The target is the SCP domain-containing protein from Zhouia.

Target sequence: MMPVLFTSCSKEELISDQNLAIDIKIEDANLQEDVIDLINDHRIEIGLNTLNFLEIVKTVAATHTDYMIEKGEVSHEFFFTREKELKEKADAELVGENVAYGFSTAKGVVDAWLNSNKHRENINGDFTHVGVSAKKNAEGRVYYTLMLVKK

Starting binder sequence: HRYIRLQVTITIKRKESAASLARQILAAVPRIEREHDADEITYIVNVPKGDVELLYSLADLLRRGLPGTDVEPDARTSTITFVRDRELMARV

Co-folded model of the target and the binder:
Amino acid sequence: MMPVLFTSCSKEELISDQNLAIDIKIEDANLQEDVIDLINDHRIEIGLNTLNFLEIVKTVAATHTDYMIEKGEVSHEFFFTREKELKEKADAELVGENVAYGFSTAKGVVDAWLNSNKHRENINGDFTHVGVSAKKNAEGRVYYTLMLVKK
Amino acid sequence: HRYIRLQVTITIKRKESAASLARQILAAVPRIEREHDADEITYIVNVPKGDVELLYSLADLLRRGLPGTDVEPDARTSTITFVRDRELMARV
Repeated sequence: MMPVLFTSCSKEELISDQNLAIDIKIEDANLQEDVIDLINDHRIEIGLNTLNFLEIVKTVAATHTDYMIEKGEVSHEFFFTREKELKEKADAELVGENVAYGFSTAKGVVDAWLNSNKHRENINGDFTHVGVSAKKNAEGRVYYTLMLVKK
Repeated sequence: HRYIRLQVTITIKRKESAASLARQILAAVPRIEREHDADEITYIVNVPKGDVELLYSLADLLRRGLPGTDVEPDARTSTITFVRDRELMARV
């Protein structure tokens, strides 16, 4: 059990995450891979090319996942900054983004995106590469940022 | 059945020496590995952009503290990445 800081004297008993110079986040890499696999299963089914994973795309997506967790809400806020970064660092011509919150499975989130016209349009888009960040907040609920690029 | 993979992201919140940060990260690694029972863990350390000296000094210290683990600094992304599988996690 992670120690909790109390109002007095408890500091000297433990080194808590709040007293460290580092912040540690742990996520299930299988979930991110499964989302990509399901998207590619769908793209194959409808006659589109598969998307190749690209680490820089996931890295950029993760900054937004961290932001949404901090704010406690999903949004596309600052998308133009992420788009610019991907155009510069991944040679992206086109960038798409889907976000989600509260799905515990890859099938759940992908099905939800495919059932939404605008999110499905991104998944069906003219892209070549993909990255996904899926991270839990303090309550164990998952925030997703899917980013798609054409290189 | 399923091969369990975790990703651990470590972000430096405030400036400290490479030695201090390495001690904190190296103390966390076995604790995480004991608590999570994974087949493979990818560690990604985010170093403040532009602090190239910290990036390479910290990577060198982590490499020394994790025998057998390939520790890869990347100045373009300002990250240090290393992967540990069950064989490396079982070395004590």

All structures and effects on binding described here are computed predictions, not laboratory measurements.

What do the binder swaps I4N and K13H do to the starting design, our first template?

Result: Predicted stability is essentially unchanged. In the binder's first strand, position 4 goes from grazing target N30 to grazing target D28. In a loop, H13 repeats the lysine's hydrogen bonds to the target's L20 and A21 backbone and its packing on A21, I22 and D23.

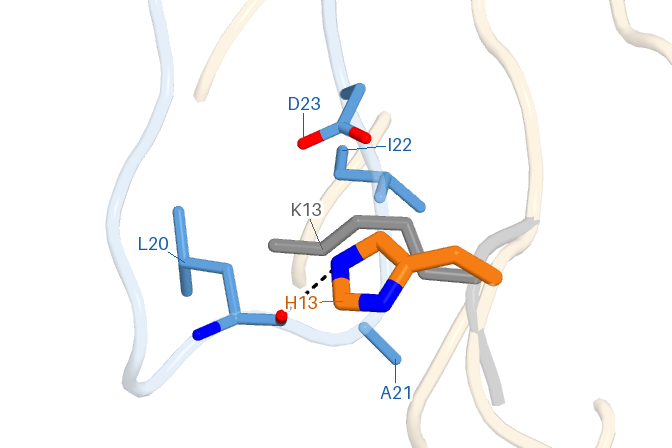
K13H beside target L20 to D23, old binder overlaid on the new pose, with the old side chain gray, the new orange and target residues blue. The close-ups each come from a single predicted structure, whose polar contacts are dashed; the description keeps to bonds found in a majority of the models.

How does a candidate with Y3S and I4Y compare?

Result: The complex is predicted to be about as stable as before. Binder positions 3 and 5 lose backbone hydrogen bonds to target N30. Possibly in compensation, Y4 packs on target D34, binder R2 reaches target D37, and binder K13 forms a salt bridge with target D23.

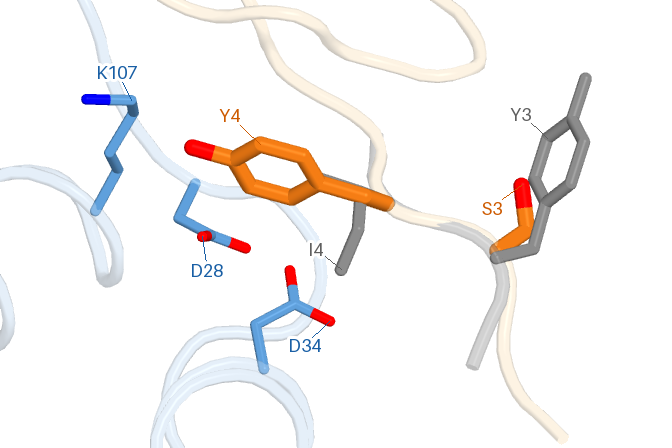
Y3S and I4Y with target D28, D34 and K107, old binder overlaid on the new pose.

What about I25Y together with I44K?

Result: The pair is predicted to destabilize the complex, and no reliable pose emerges. Binder I25, in the first helix, packs on target I22, while I44, in the second strand, has no steady target contact. A bulky tyrosine might crowd the interface, or the lysine might disturb the binder's fold.

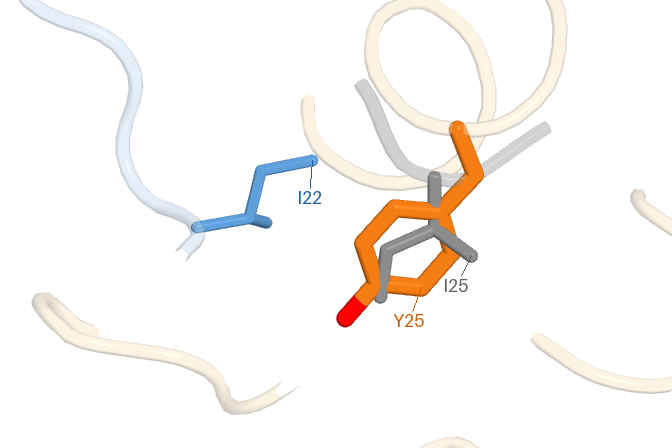
I25Y with target I22.

What does I4N do alone?

Result: It makes no appreciable difference to predicted stability. Asparagine only brushes target N30, as isoleucine does, suggesting a peripheral position. Binder L6 adds packing on target I26.

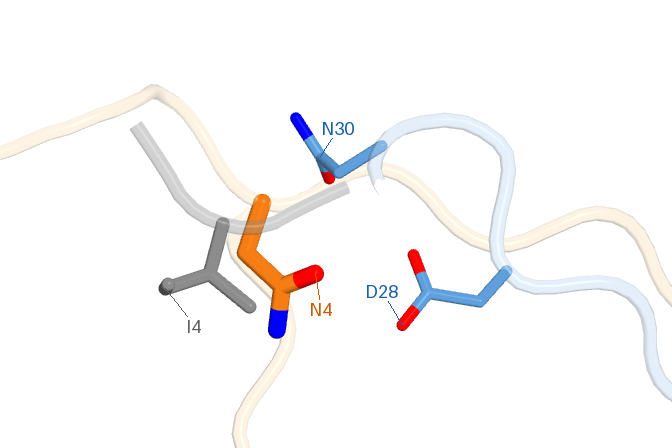
I4N with target D28 and N30.

What happens with Q7H?

Result: Predicted stability holds level. The histidine adds packing on target A29 and keeps the backbone pairing with target E27, a strand-to-strand link that needs no particular side chain.

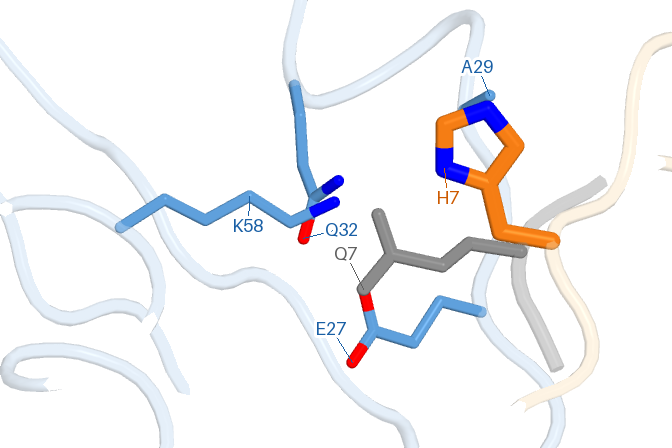
Q7H with target E27, A29, Q32 and K58.

And R5K, in the same strand?

Result: The swap is predicted to be neutral. The arginine's salt bridge to target E33 disappears, but backbone hydrogen bonds to target A29 and N30 remain. The lysine packs on A29, and binder K13 gains a salt bridge to target D23.

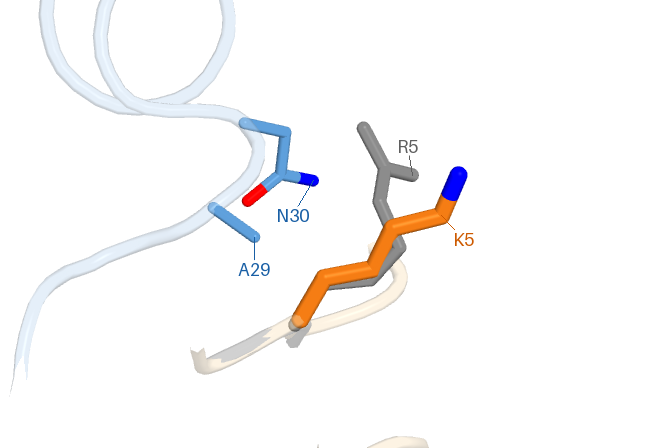
R5K with target A29 and N30, old binder overlaid on the new pose.

How do I10A and K13E fare together?

Result: They are predicted to destabilize the complex, with no dependable pose to inspect. In the template, binder I10 packs on target I22, and K13 lies against target A21 to D23. Alanine may leave a hydrophobic gap and glutamate may repel D23, but their effects cannot be separated.

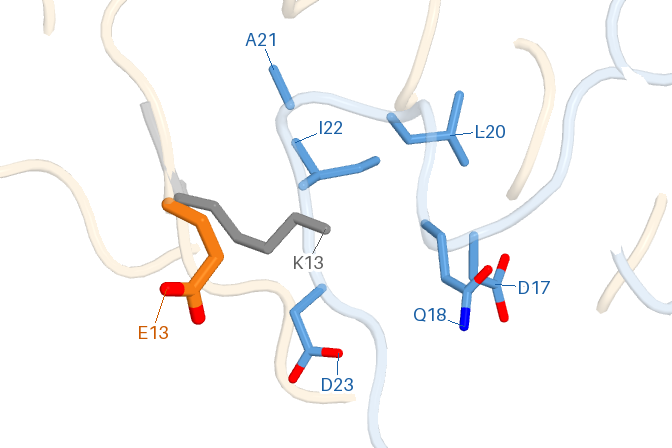
K13E with target D17, Q18 and L20 to D23, the candidate overlaid on the template's pose.

What comes of I4R with R14Q?

Result: The prediction shows little net change. Binder R4 makes a salt bridge with target D28, while loop residue Q14 still packs on target A21 but lacks the arginine's hydrogen bonds to the N19 and L20 backbone. Binder Q24 also stops packing on target I22. Gains and losses may cancel.

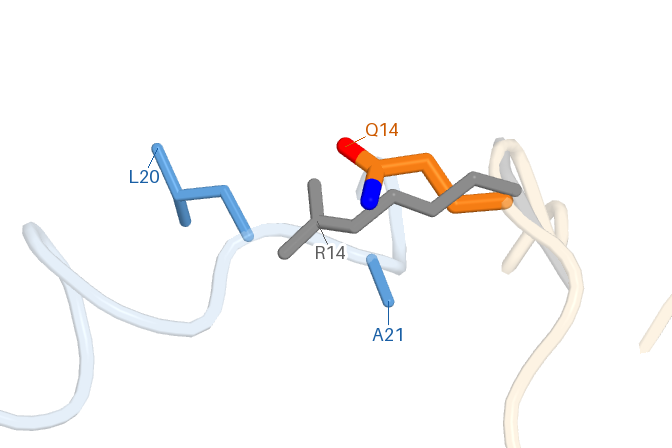
R14Q with target L20 and A21, old binder overlaid on the new pose.

What is the effect of V8A?

Result: Stability is predicted to stay about the same. Valine packs on target I26, whereas the smaller alanine only skims K25 and I26. Its strand neighbours may compensate, as binder L6 now packs on target I26 and binder I10 on target I24.

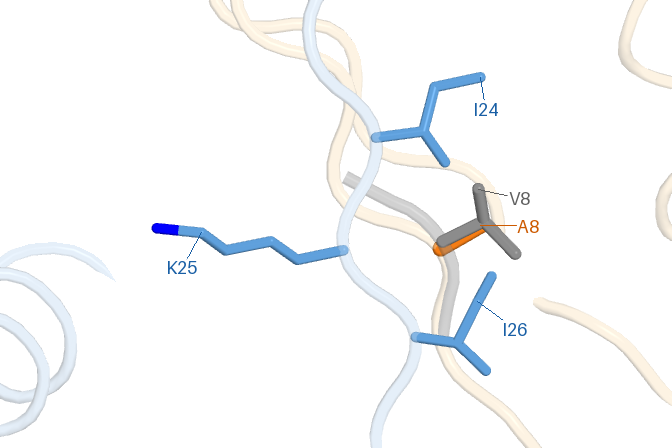
V8A with target I24, K25 and I26.

How does R5M compare with the template?

Result: It is predicted neither to stabilize nor to destabilize the complex. Methionine keeps the backbone bonds and packs on target A29 and E33, so the lost salt bridge again looks dispensable. Elsewhere, binder L6 packs on target I26, and binder E35 approaches the like-charged target E13.

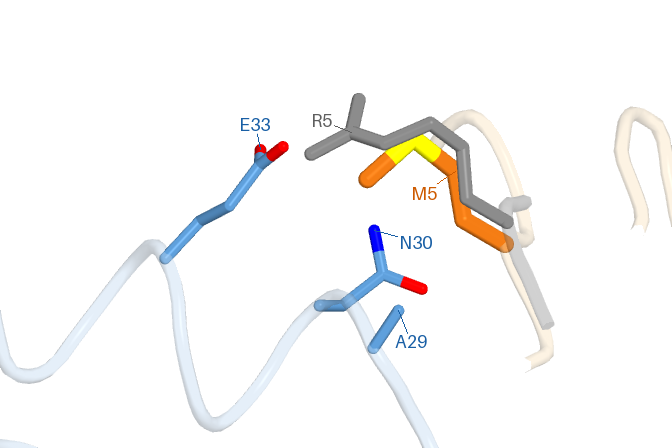
R5M with target A29, N30 and E33.

What do Q7F and H36N do together?

Result: This candidate is predicted to stabilize the complex and becomes the template. Binder F7 retains the backbone pairing with target E27. Loop position 36 trades packing on target I26 for a hydrogen bond to target K136, whose amine suits asparagine's carbonyl, and binder L6 packs on I26. Binder R5 and K13 lose hydrogen bonds to target N30 and L20, respectively. Neither swap can be credited alone.

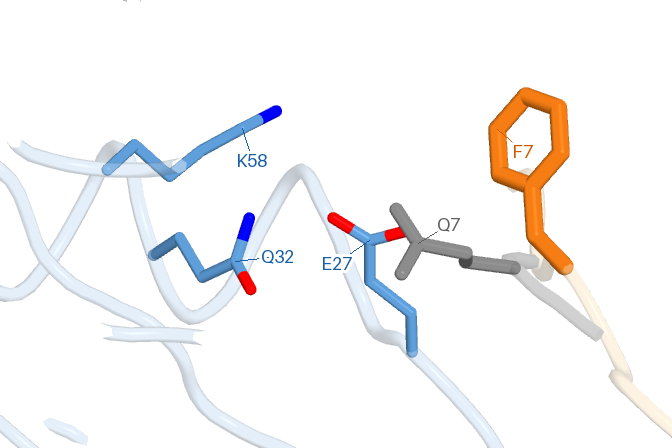
Q7F with target E27, Q32 and K58.

What happens when T9R and K13R are added?

Result: The prediction is a large destabilization, with no trustworthy pose. In the template, binder T9 pairs backbone to backbone with target K25, and K13 does so with target A21. Arginine at position 9 could repel K25 and replaces a strand-favoring threonine, though both swaps are suspects.

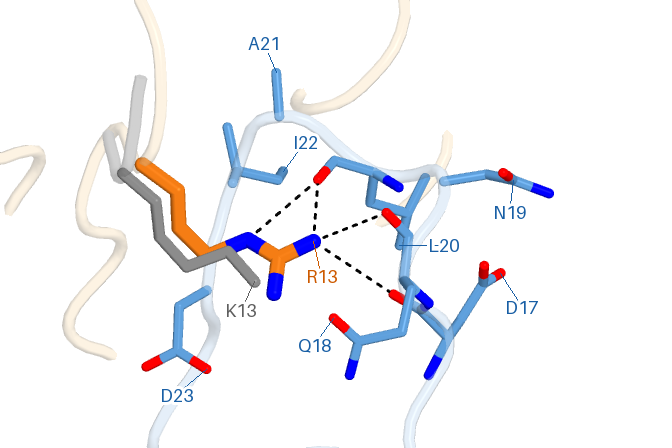
K13R with target D17 through D23.

What if K13R comes with R5K?

Result: These swaps are predicted to stabilize the complex, and both are carried forward. Binder position 5 is marginal before and after, now brushing target E27 instead of A29 and N30. R13 keeps the A21 pairing and adds hydrogen bonds to target Q18 and the L20 backbone, plausibly through arginine's long reach and multiple donors. Credit is shared, but this points to T9R as the previous candidate's likelier problem.

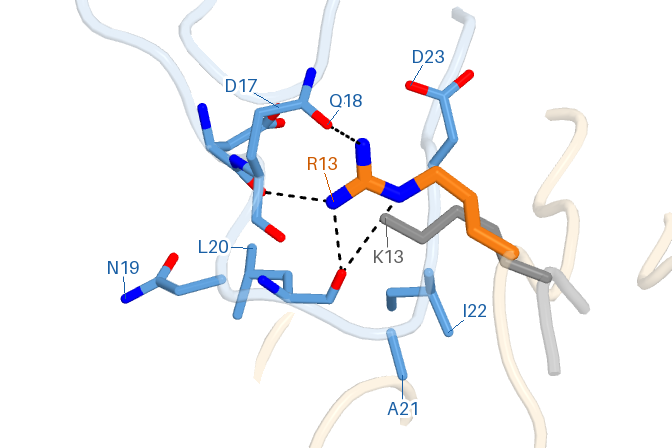
K13R with target D17 through D23.

How does the template respond to I4M and I32R?

Result: A less stable complex is predicted. Binder M4 packs on target N30, but helix position 32 exchanges packing on target I24 for a hydrogen bond to the target A138 backbone. Since position 4 has tolerated varied side chains, losing that hydrophobic contact is the likelier cost.

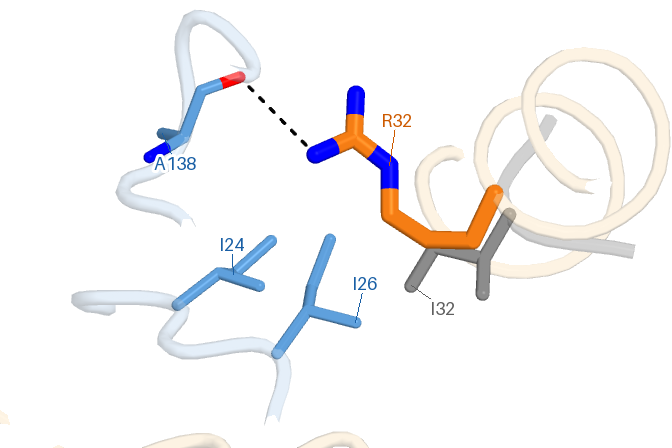
I32R with target I24, I26 and A138.

What about the helix swaps L21F and R31E?

Result: Together they are predicted to destabilize the complex. Binder F21 packs on target A21 and I22, which leucine only grazes, but binder I25 loses its hold on I22, perhaps displaced by the ring. Binder E31 also lacks the arginine's faint contacts with target I24 and A138. Either swap could be responsible.

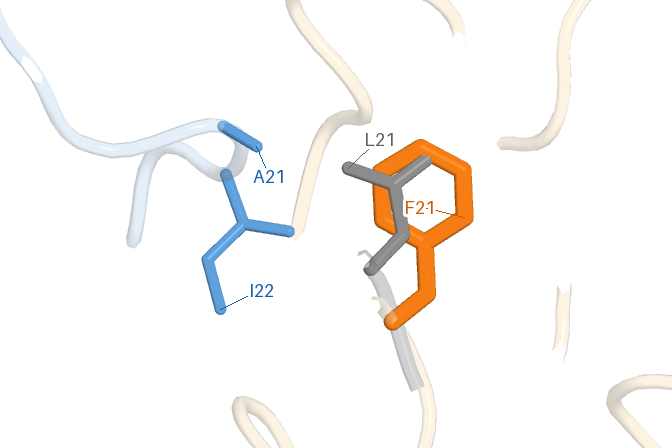
L21F with target A21 and I22.

How does F7E with D85E turn out?

Result: It is predicted to destabilize the complex greatly. Binder E7 keeps its backbone pairing and forms a salt bridge with target K58, but sits near the like-charged target E27. Binder K5 gains backbone bonds to target A29 and N30, and binder R13 bridges to target D23, without rescuing the candidate. Position 85 has no steady target contact before or after, so repulsion at position 7 is the more plausible cause.

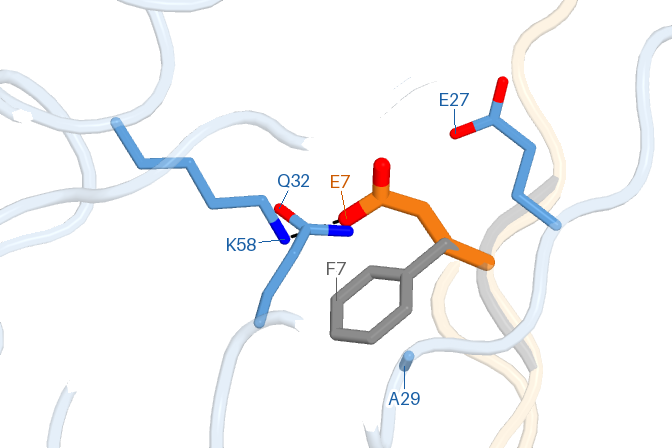
F7E with target E27, A29, Q32 and K58, old binder overlaid on the new pose.

What does I4N do on the current template?

Result: Here it is predicted to stabilize the complex, and it is kept. Binder N4 only brushes target D28 and N30, while binder R2 gains a salt bridge with target E33. The effect may be indirect, and the contacts do not fully explain why the same swap was neutral earlier.

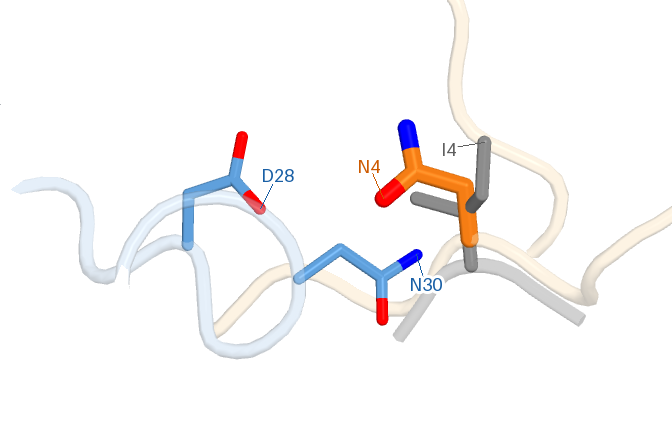
I4N with target D28 and N30.

The best design carries I4N, R5K, Q7F, K13R and H36N. Its modelled interface is confident, and its complex is predicted to be far more stable than the starting one.

Final binder sequence: HRYNKLFVTITIRRKESAASLARQILAAVPRIERENDADEITYIVNVPKGDVELLYSLADLLRRGLPGTDVEPDARTSTITFVRDRELMARV

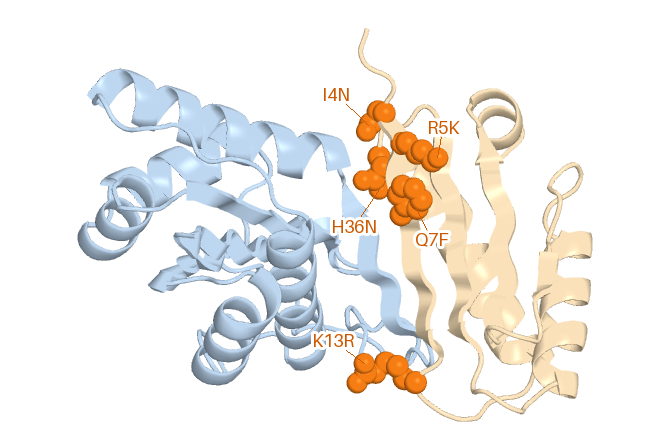
The final complex, target pale blue and binder pale orange, with side chains that differ from the start as orange spheres.

What does this target want from a binder?

The predictions favor a strand that pairs with the target's own: binder F7, T9, T11 and R13 bond backbone to backbone with target E27, K25, D23 and A21. Hydrophobic side chains flank this pairing, with binder I10 and I25 on target I22, I32 on I24, and L6 and V8 on I26, although position 8 tolerates alanine.

Around that core, the favored design is polar. Binder R13 lies against target D23, R14 and Q24 hydrogen-bond to the backbone of target N19 to A21, N36 meets target K136, and R2 pairs with target E33 and D34. Positions 4 and 5 accept varied side chains, with asparagine favored at 4 in the final setting.

The predictions argue against like charges facing target E27, K25 or D23, against shrinking binder I10 or putting a charge at 32, and against aromatic bulk at binder 21 or 25. Each of these warnings is an inference from paired swaps.